# A helical minibinder against a DUF4268 domain-containing protein

The target is a DUF4268 domain-containing protein, possibly just one domain of it. The site is a set of strands and flanking loops, where aromatic side chains lie among charged and polar ones.

Target sequence: MADRQMDEWDIAHGGLRSLSSREIKAFWDSYLARRNDPRIRHGSLYSRWRHVADDLVVSLYLTNRSVGLFVRGQRGEGFATTLNRLSAFEPGLGQALGVSLRGEYKLCYLHDHPVAMMDPANWSAAHVWLERQEEHFSKTLADIVVGA

Starting binder, 71 residues: DIIKLAKKLAKKSGVDDEIKEALEDIVKLIKENPKERKKFAKAFAFRLGEDNPDDDEVDKLVSELLDKVDA

A model of the two together, with the target as the first chain:
């Protein structure tokens, strides 16, 4: 096993499975049905956007092995603009969120949680985690950034 | 392997020049900060997908990139 070159077949069959687009959409459809919140809109295939303001978004995401969230601006707003805007509220905002503003390059306040997403038995717990974090981030941003 | 995928994407004829430039920037950042390579690649993947919603080619490339980040 040790010396053989890994190829795409070995990777696909020996370890990782990718979620299909259908599975990803099913996860988000279930989440949106649970949340029933019109402020949660489409981000990408992998993410849904909870708008705190027109230009301030909590992006909720999944990968094959995690769920998570980060803070961004609207489409077309560059990372540097978002970073500068949020930096005006430091260190208080980072302390209140419990996450570092610059913890992840190009994603503000990235916070994630390991979950084997290929197993749908894990989706209920993932939904609960995302809901709790989204509520925490959205309230904190509304209070500190929008309320200022 | 993340660098290989980024170079493959940069050579695709259907990929916007702005996306190609962003890929080059991410490759540079990974080389400068190899311990953080998965985080930089993840950040790029989400912004690529979110800035190009409902683009099947972009979704496919984001999927491939995220698979390598999770590996």
């Amino acid at each position: 096993m040790a010396d053989r070159q890994m190829d795409e077949w070995d990777i696909a069959h020996g370890g990782l499975r990718s979620l299909s687009s259908r599975e990803i959409k099913a996860f988000w459809d279930s989440y949106l049905a649970r949340r029933n919140d019109p402020r949660i809109r489409h981000g990408s295939l992998y993410s849904r956007w909870r708008h705190v303001a027109d230009d301030l978004v909590v992006s909720l995401y999944l990968t094959n092995r995690s769920v998570g969230l980060f803070v961004r601006g609207q489409r077309g707003e560059g990372f540097a603009t978002t970073l500068n805007r949020l930096s005006a509220f430091e260190p208080g905002l980072g302390q209140a969120l419990g996450v570092s503003l610059r913890g992840e390059y190009k994603l503000c306040y990235l916070h994630d949680h390991p979950v084997a997403m290929m197993d749908p038995a894990n989706w209920s717990a993932a939904h609960v985690w995302l809901e709790r974090q989204e509520e925490h981030f959205s309230k904190t941003l509304a209070d500190i950034v929008v309320g200022a | 392997d993340i660098i290989k995928l980024a170079k493959k994407l940069a050579k695709k004829s259907g990929v916007d020049d702005e996306i190609k430039e962003a890929l080059e920037d991410i490759v540079k950042l990974i080389k400068e900060n190899p311990k953080e390579r998965k985080k930089f690649a993840k950040a790029f993947a989400f912004r690529l997908g979110e800035d190009n919603p409902d683009d099947d080619e972009v979704d496919k490339l984001v999927s491939e990139l995220l698979d390598k980040v999770d590996a």

Nothing here was measured: all structures and effects on binding are a model's predictions.

Binder helix 3 lies across the target's Trp49, Tyr61, Phe70 and Arg72, while helix 4 runs past its Tyr46 and Asn64. Each mutant is made from the running best, initially the starting binder, and compared with it.

## Helix 3 across the strands

The first mutant changes alanine 43 to aspartate and phenylalanine 46 to glutamine. The alanine rests on target Leu107, the ring on target Tyr61, Thr63 and Phe70. The pair is computed to be strongly unfavorable. No reliable pose emerges, probably because polar groups are costly to bury on this largely hydrophobic patch.

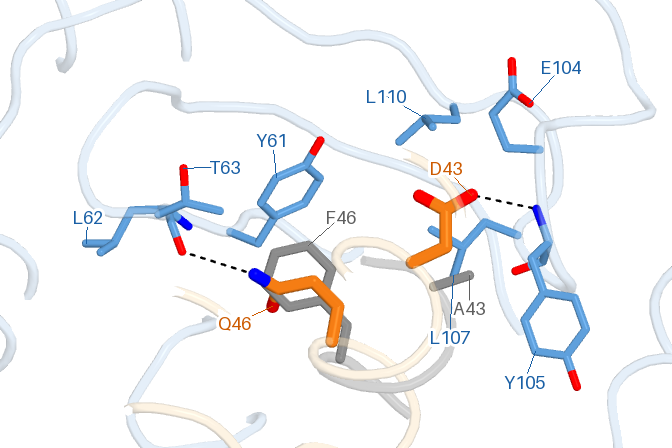
Alanine 43 to aspartate and phenylalanine 46 to glutamine, with old side chains gray, new ones orange, and target residues including Tyr61 and Leu107 blue. The close-ups each come from a single predicted structure, whose polar contacts are dashed; the discussion ignores those that don't recur across predictions.

Next, arginine 47 to isoleucine comes with glutamate 50 to aspartate. Arg47 touches target Phe79 and the Glu77 backbone, near the like-charged Arg72. Glu50 hydrogen-bonds to target Ser47, Trp49 and Ser59 and forms a salt bridge with Arg72. The computed effect is strongly unfavorable, and the binder cannot be placed with confidence. Either swap could have disturbed this polar network.

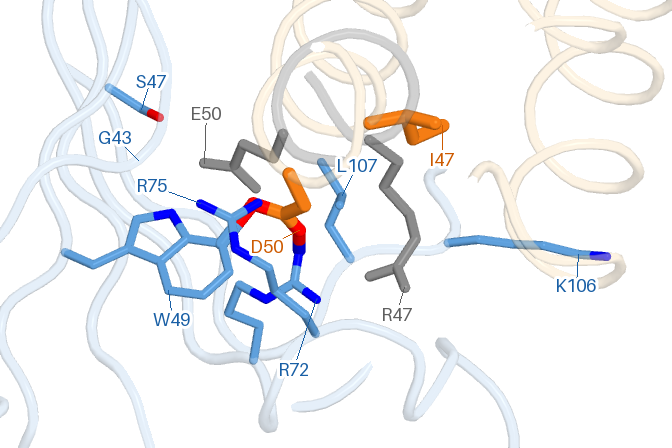
Arginine 47 to isoleucine and glutamate 50 to aspartate, near target Trp49 and Arg72.

Glutamate 50 to aspartate alone shortens the acid in that network by one carbon. It is computed to be unfavorable. Asp50 keeps the salt bridge but bonds to target Ser44 instead of Ser59, suggesting that the shorter reach fits less well in this background.

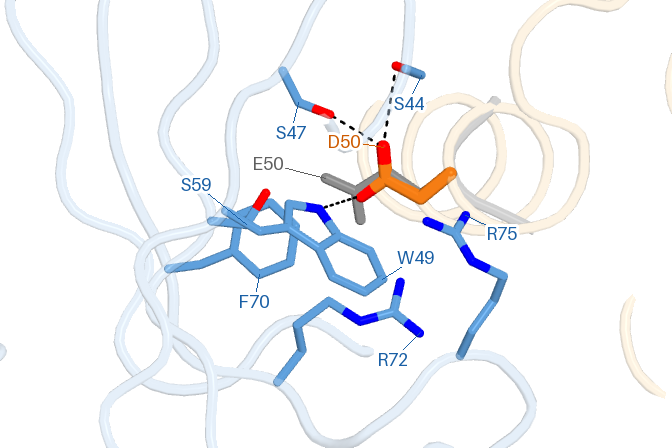
Glutamate 50 to aspartate among target Ser44, Ser47, Trp49, Ser59 and Arg72.

## Helix 4 along the loops

Aspartate 67 to tyrosine is paired with alanine 71 to methionine. Asp67 hydrogen-bonds to target Ser18 and Asn64; the terminal alanine has no stable partner. This mutant is computed to be strongly unfavorable and yields no dependable pose. A bulky ring may not suit the small acid's polar niche, though the methionine could contribute.

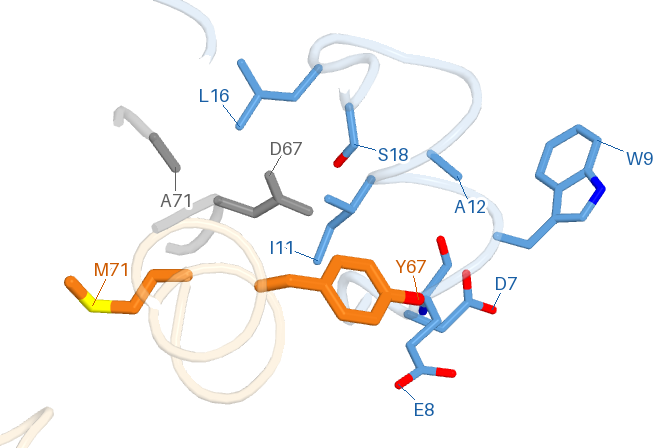
Aspartate 67 to tyrosine and alanine 71 to methionine, overlaid on the earlier pose near target Leu16 and Ser18.

Aspartate 59 to glutamine removes a charge lying against target Leu45. The swap is computed to be neutral and is not kept. Gln59 only grazes target Ser44 and Leu45, so this contact probably matters little.

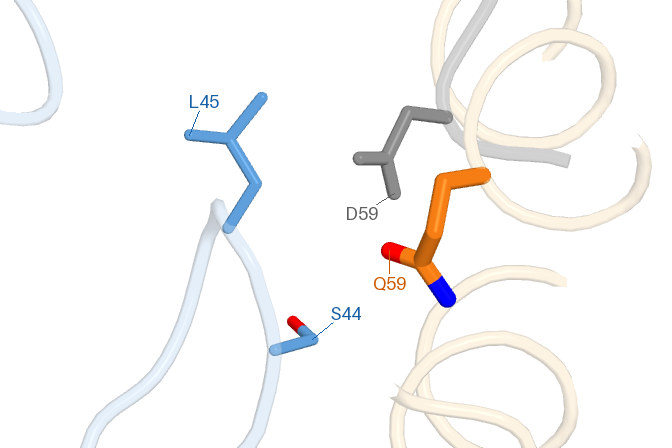
Aspartate 59 to glutamine beside target Ser44 and Leu45.

## The central patch and the helices behind it

Phenylalanine 40 to serine and glutamate 50 to valine replace a ring resting on target Tyr105 and the acid paired with target Arg72. Together they are computed to be unfavorable. The binder docks differently, with Ser40 brushing target Lys106 and Val50 brushing target Arg17 and Thr63. Valine cannot make the acid's hydrogen bonds, which may help explain the move.

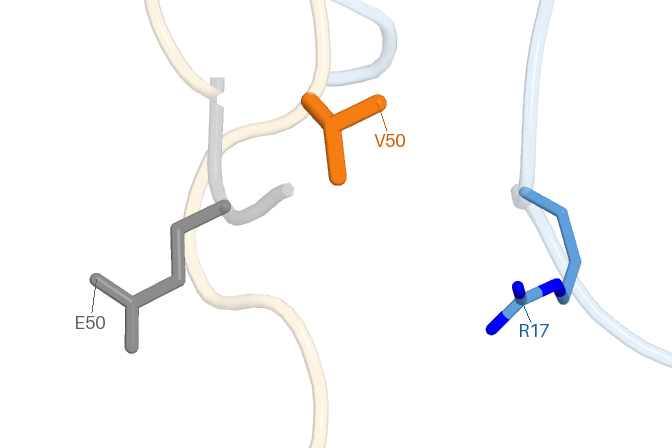
Glutamate 50 to valine near target Arg17, with the old binder overlaid on the new pose.

Phenylalanine 46 to leucine puts a smaller hydrophobic group where the ring meets target Tyr61, Thr63 and Phe70. Computed to be favorable, it becomes the running best. Leu46 retains only Tyr61, but binder Lys42 gains a hydrogen bond to target Ser66, and binder Ala43 reaches target Tyr105. Less bulk plausibly lets helix 3 settle better.

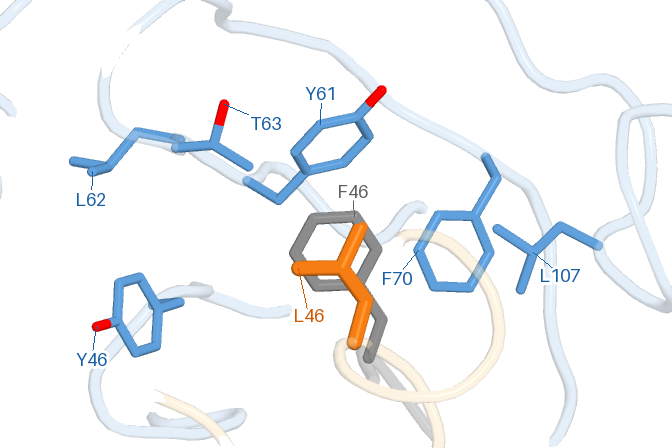
Phenylalanine 46 to leucine by target Tyr61, Thr63 and Phe70.

The next mutant combines phenylalanine 44 to leucine with aspartate 51 to glutamate. Phe44 has no lasting target contact, while Asp51 pairs with target Arg72. The computed result is neutral, so neither is kept. Glu51 preserves the salt bridge and adds contacts with target Arg75 and Gly76, to no evident benefit.

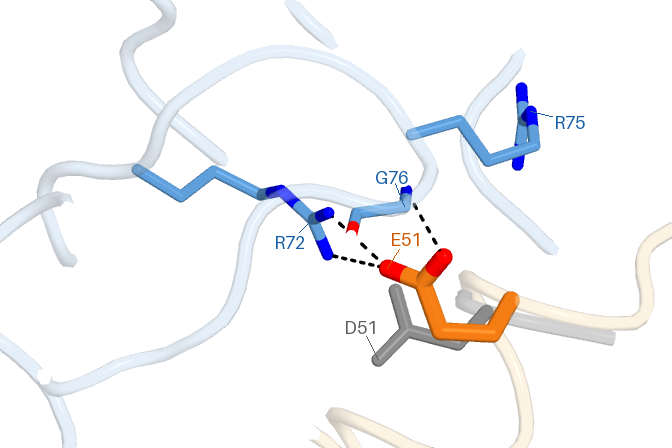
Aspartate 51 to glutamate with target Arg72, Arg75 and Gly76.

Isoleucine 26 to tyrosine alters a helix 2 position without a steady target partner. It is computed to be neutral, and isoleucine stays. The tyrosine finds no partner either, which likely explains the indifference.

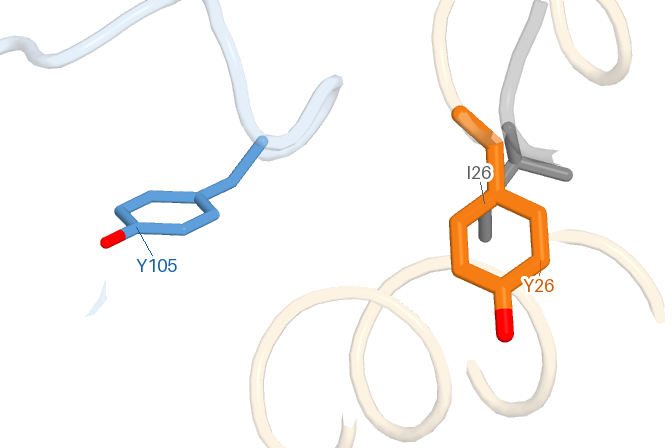
Isoleucine 26 to tyrosine, shown with target Tyr105.

Leucine 23 to isoleucine, off the interface in helix 2, accompanies glutamate 50 to lysine, at the salt bridge with target Arg72. The combination is computed to be strongly unfavorable, with no trustworthy pose. The likelier cause is a positive charge facing that arginine.

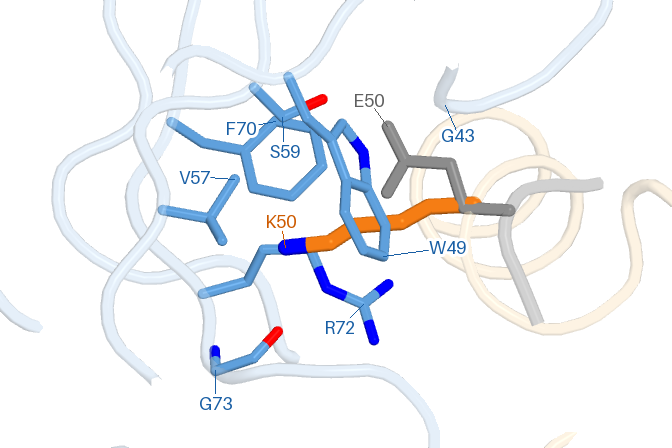
Glutamate 50 to lysine, overlaid on the earlier pose near target Trp49 and Arg72.

Glutamate 50 to aspartate is now combined with serine 63 to threonine, where the helix 4 serine hydrogen-bonds to target Tyr46. This is computed to be favorable, and both swaps join Leu46 in the running best. Binder Thr63 keeps that bond, while Asp50 bonds to target Ser47, Trp49 and Ser59, pairs with Arg72 and lies against Phe70. Unlike before, the short acid reaches Ser59. Perhaps Leu46 permits this, but the threonine's share cannot be separated.

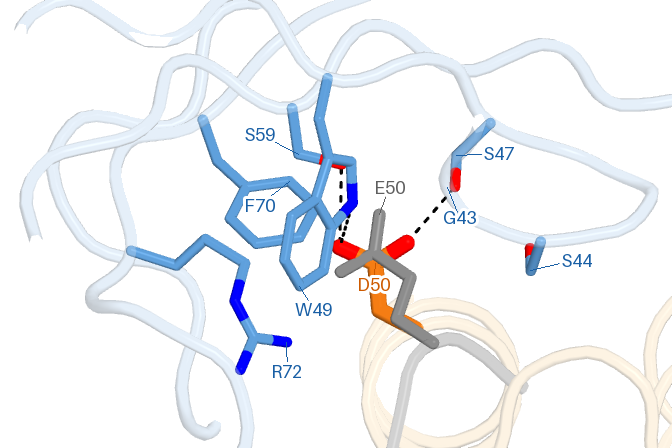
Glutamate 50 to aspartate with target Ser47, Trp49, Ser59, Phe70 and Arg72.

## The target's Tyr105 and Asn64 loops

Lysine 42 to isoleucine comes with alanine 43 to glycine. Lys42 bonds to target Ser66 and pairs with Asp112; Ala43 sits against target Glu104 and Leu107. The swaps are computed to be strongly unfavorable. Both new residues merely skim the target, and binder Ile26, Phe44 and Arg47 lose their packing on target Tyr105, suggesting that this whole flank loosens.

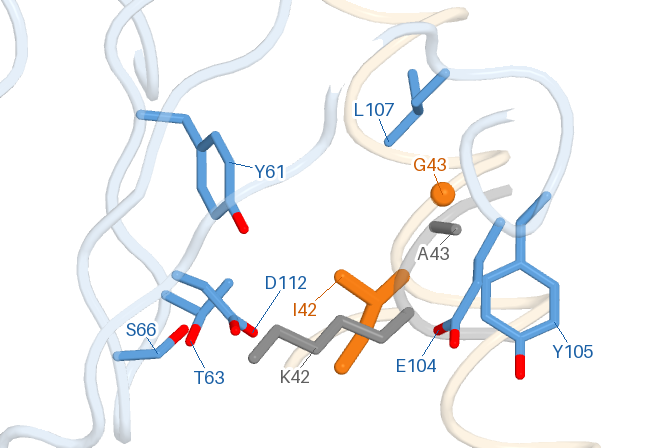
Lysine 42 to isoleucine and alanine 43 to glycine, near target Ser66, Leu107 and Asp112.

Another mutant pairs alanine 43 to glycine with glutamate 18 to threonine, a helix 2 position off the interface. The computed outcome is unfavorable. Gly43 hardly reaches target Tyr105 and Leu107. It is the likelier culprit, since glycine both removes a packing methyl and tends to destabilize helices.

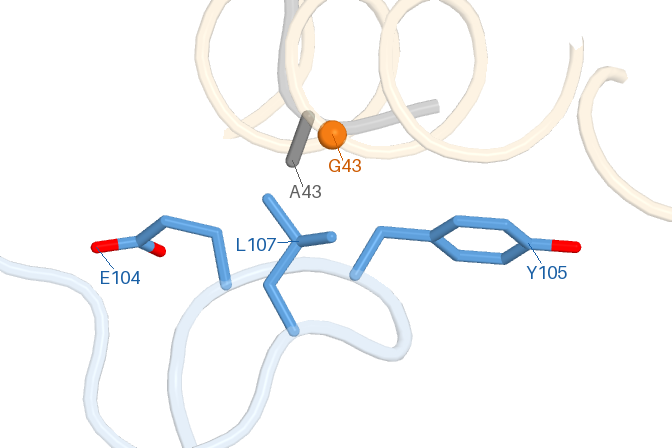
Alanine 43 to glycine beside target Glu104, Tyr105 and Leu107.

On helix 4, aspartate 67 to lysine and aspartate 70 to alanine replace two acids, the first bonded to target Ser18 and Asn64, the second contacting target Asn64 and Arg65. This mutant is computed to be strongly unfavorable. The pose shifts, Lys67 has no stable partner, Ala70 just grazes target Leu16, and binder Lys42 loses its polar contacts. The acids probably help hold the binder in register.

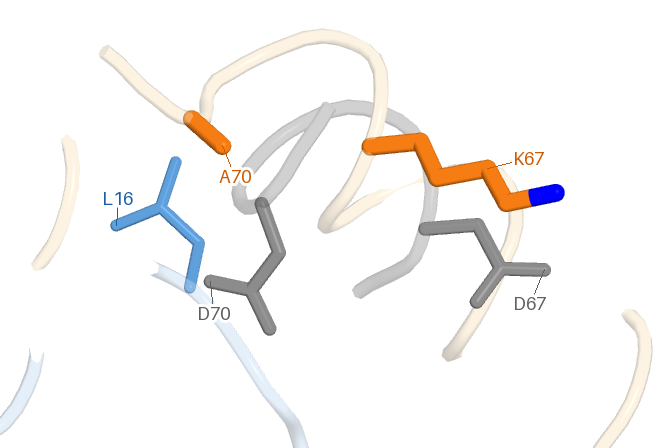
Aspartate 67 to lysine and aspartate 70 to alanine near target Leu16, with the old binder overlaid on the new pose.

Lysine 39 to glycine and phenylalanine 44 to tyrosine change helix 3 residues resting on target Glu104 and Tyr105, respectively. Their computed effect is strongly unfavorable. Gly39 scarcely meets the target, Tyr44 makes no steady contact, and binder Ile26 and Arg47 let go of Tyr105. A more flexible helix, a poorly accommodated hydroxyl, or both could be responsible.

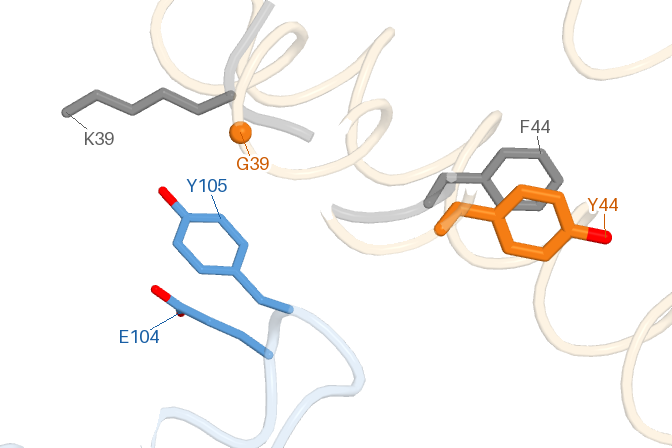
Lysine 39 to glycine and phenylalanine 44 to tyrosine, by target Glu104 and Tyr105.

Phenylalanine 40 to leucine is combined with aspartate 70 to glutamate. Phe40 by now only brushes target Glu104 and Tyr105, while Asp70 bonds to the target's Asn64 backbone. The pair is computed to be favorable and enters the running best. Leu40 remains marginal, but Glu70 adds hydrogen bonds to target Thr63 and the Arg65 backbone, and binder Leu29 meets Tyr105. The longer acid's reach is a plausible reason, though neither swap is tested alone.

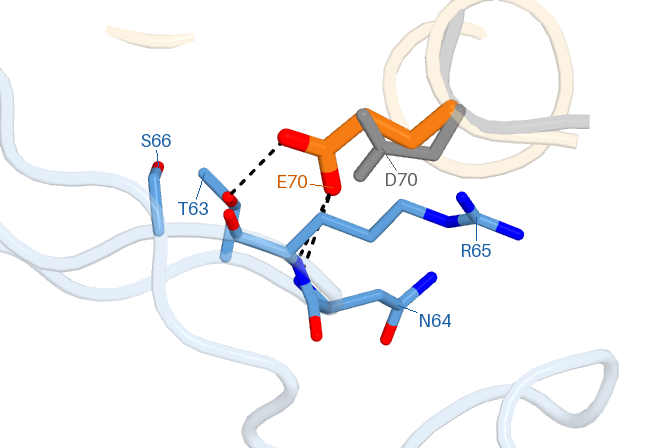
Aspartate 70 to glutamate at target Thr63, Asn64 and Arg65.

Leucine 29 to glutamate and alanine 43 to glycine alter the helix 2 contact with target Tyr105 and the methyl against target Glu104 and Leu107. This is computed to be unfavorable. Glu29 forms a salt bridge with target Lys106, but Gly43 makes little contact and binder Arg47 loses hold of Tyr105 and Lys106. The new charge pair apparently cannot repay the lost packing.

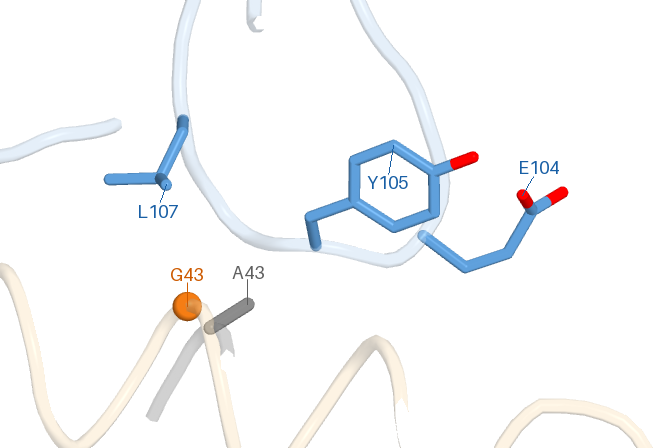
Alanine 43 to glycine, with target Glu104, Tyr105 and Leu107.

Lysine 42 to glutamine and glutamate 70 to glutamine neutralize the partner of target Ser66 and Asp112 and the acid bonded to target Thr63, Asn64 and Arg65. The result is computed to be strongly unfavorable. Gln42 lies against target Thr63 and Gln70 against Asn64 and Arg65, without the former hydrogen bonds or salt bridge. Charge seems to matter at one or both positions.

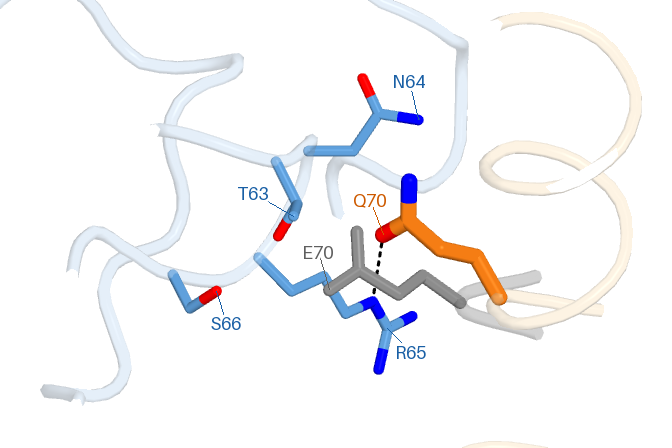
Glutamate 70 to glutamine at target Thr63, Asn64 and Arg65.

## The whole interface

The overall best carries phenylalanine 40 to leucine, phenylalanine 46 to leucine, glutamate 50 to aspartate, serine 63 to threonine and aspartate 70 to glutamate. It is computed to be far more favorable than the start, with a confidently predicted interface.

Final binder: DIIKLAKKLAKKSGVDDEIKEALEDIVKLIKENPKERKKLAKAFALRLGDDNPDDDEVDKLVTELLDKVEA

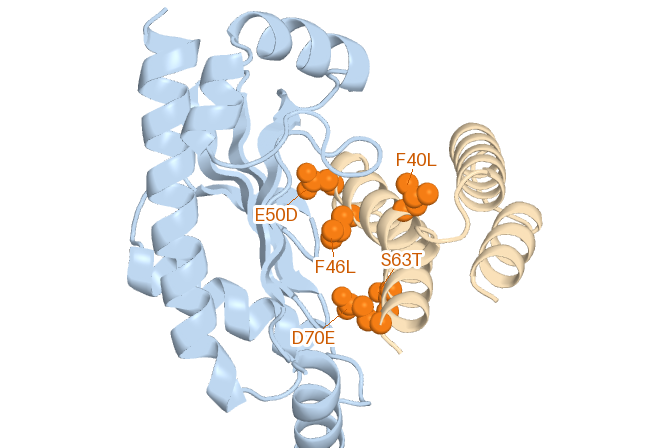
The final complex, target pale blue and binder pale orange, with side chains that differ from the start as orange spheres.

The predictions favor an acid at binder position 50, facing target Ser47, Trp49, Ser59 and Arg72. Its preferred length depends on context: glutamate in the starting binder, aspartate alongside binder Leu46 and Thr63. Nearby they favor modest hydrophobic side chains, with alanine at 43 and leucine at 46, the only swap favorable on its own.

Around this center, paired swaps suggest keeping Lys42 for target Ser66 and Asp112, Lys39 and Phe44 for the target's Tyr105 loop, and Asp67 and Glu70 for its Asn64 loop. Binder positions 26, 51 and 59 tolerate the swaps tried. The predictions argue against glycine in helix 3, polar replacements at 43 and 46, and removing or reversing the charges at 42, 50, 67 and 70.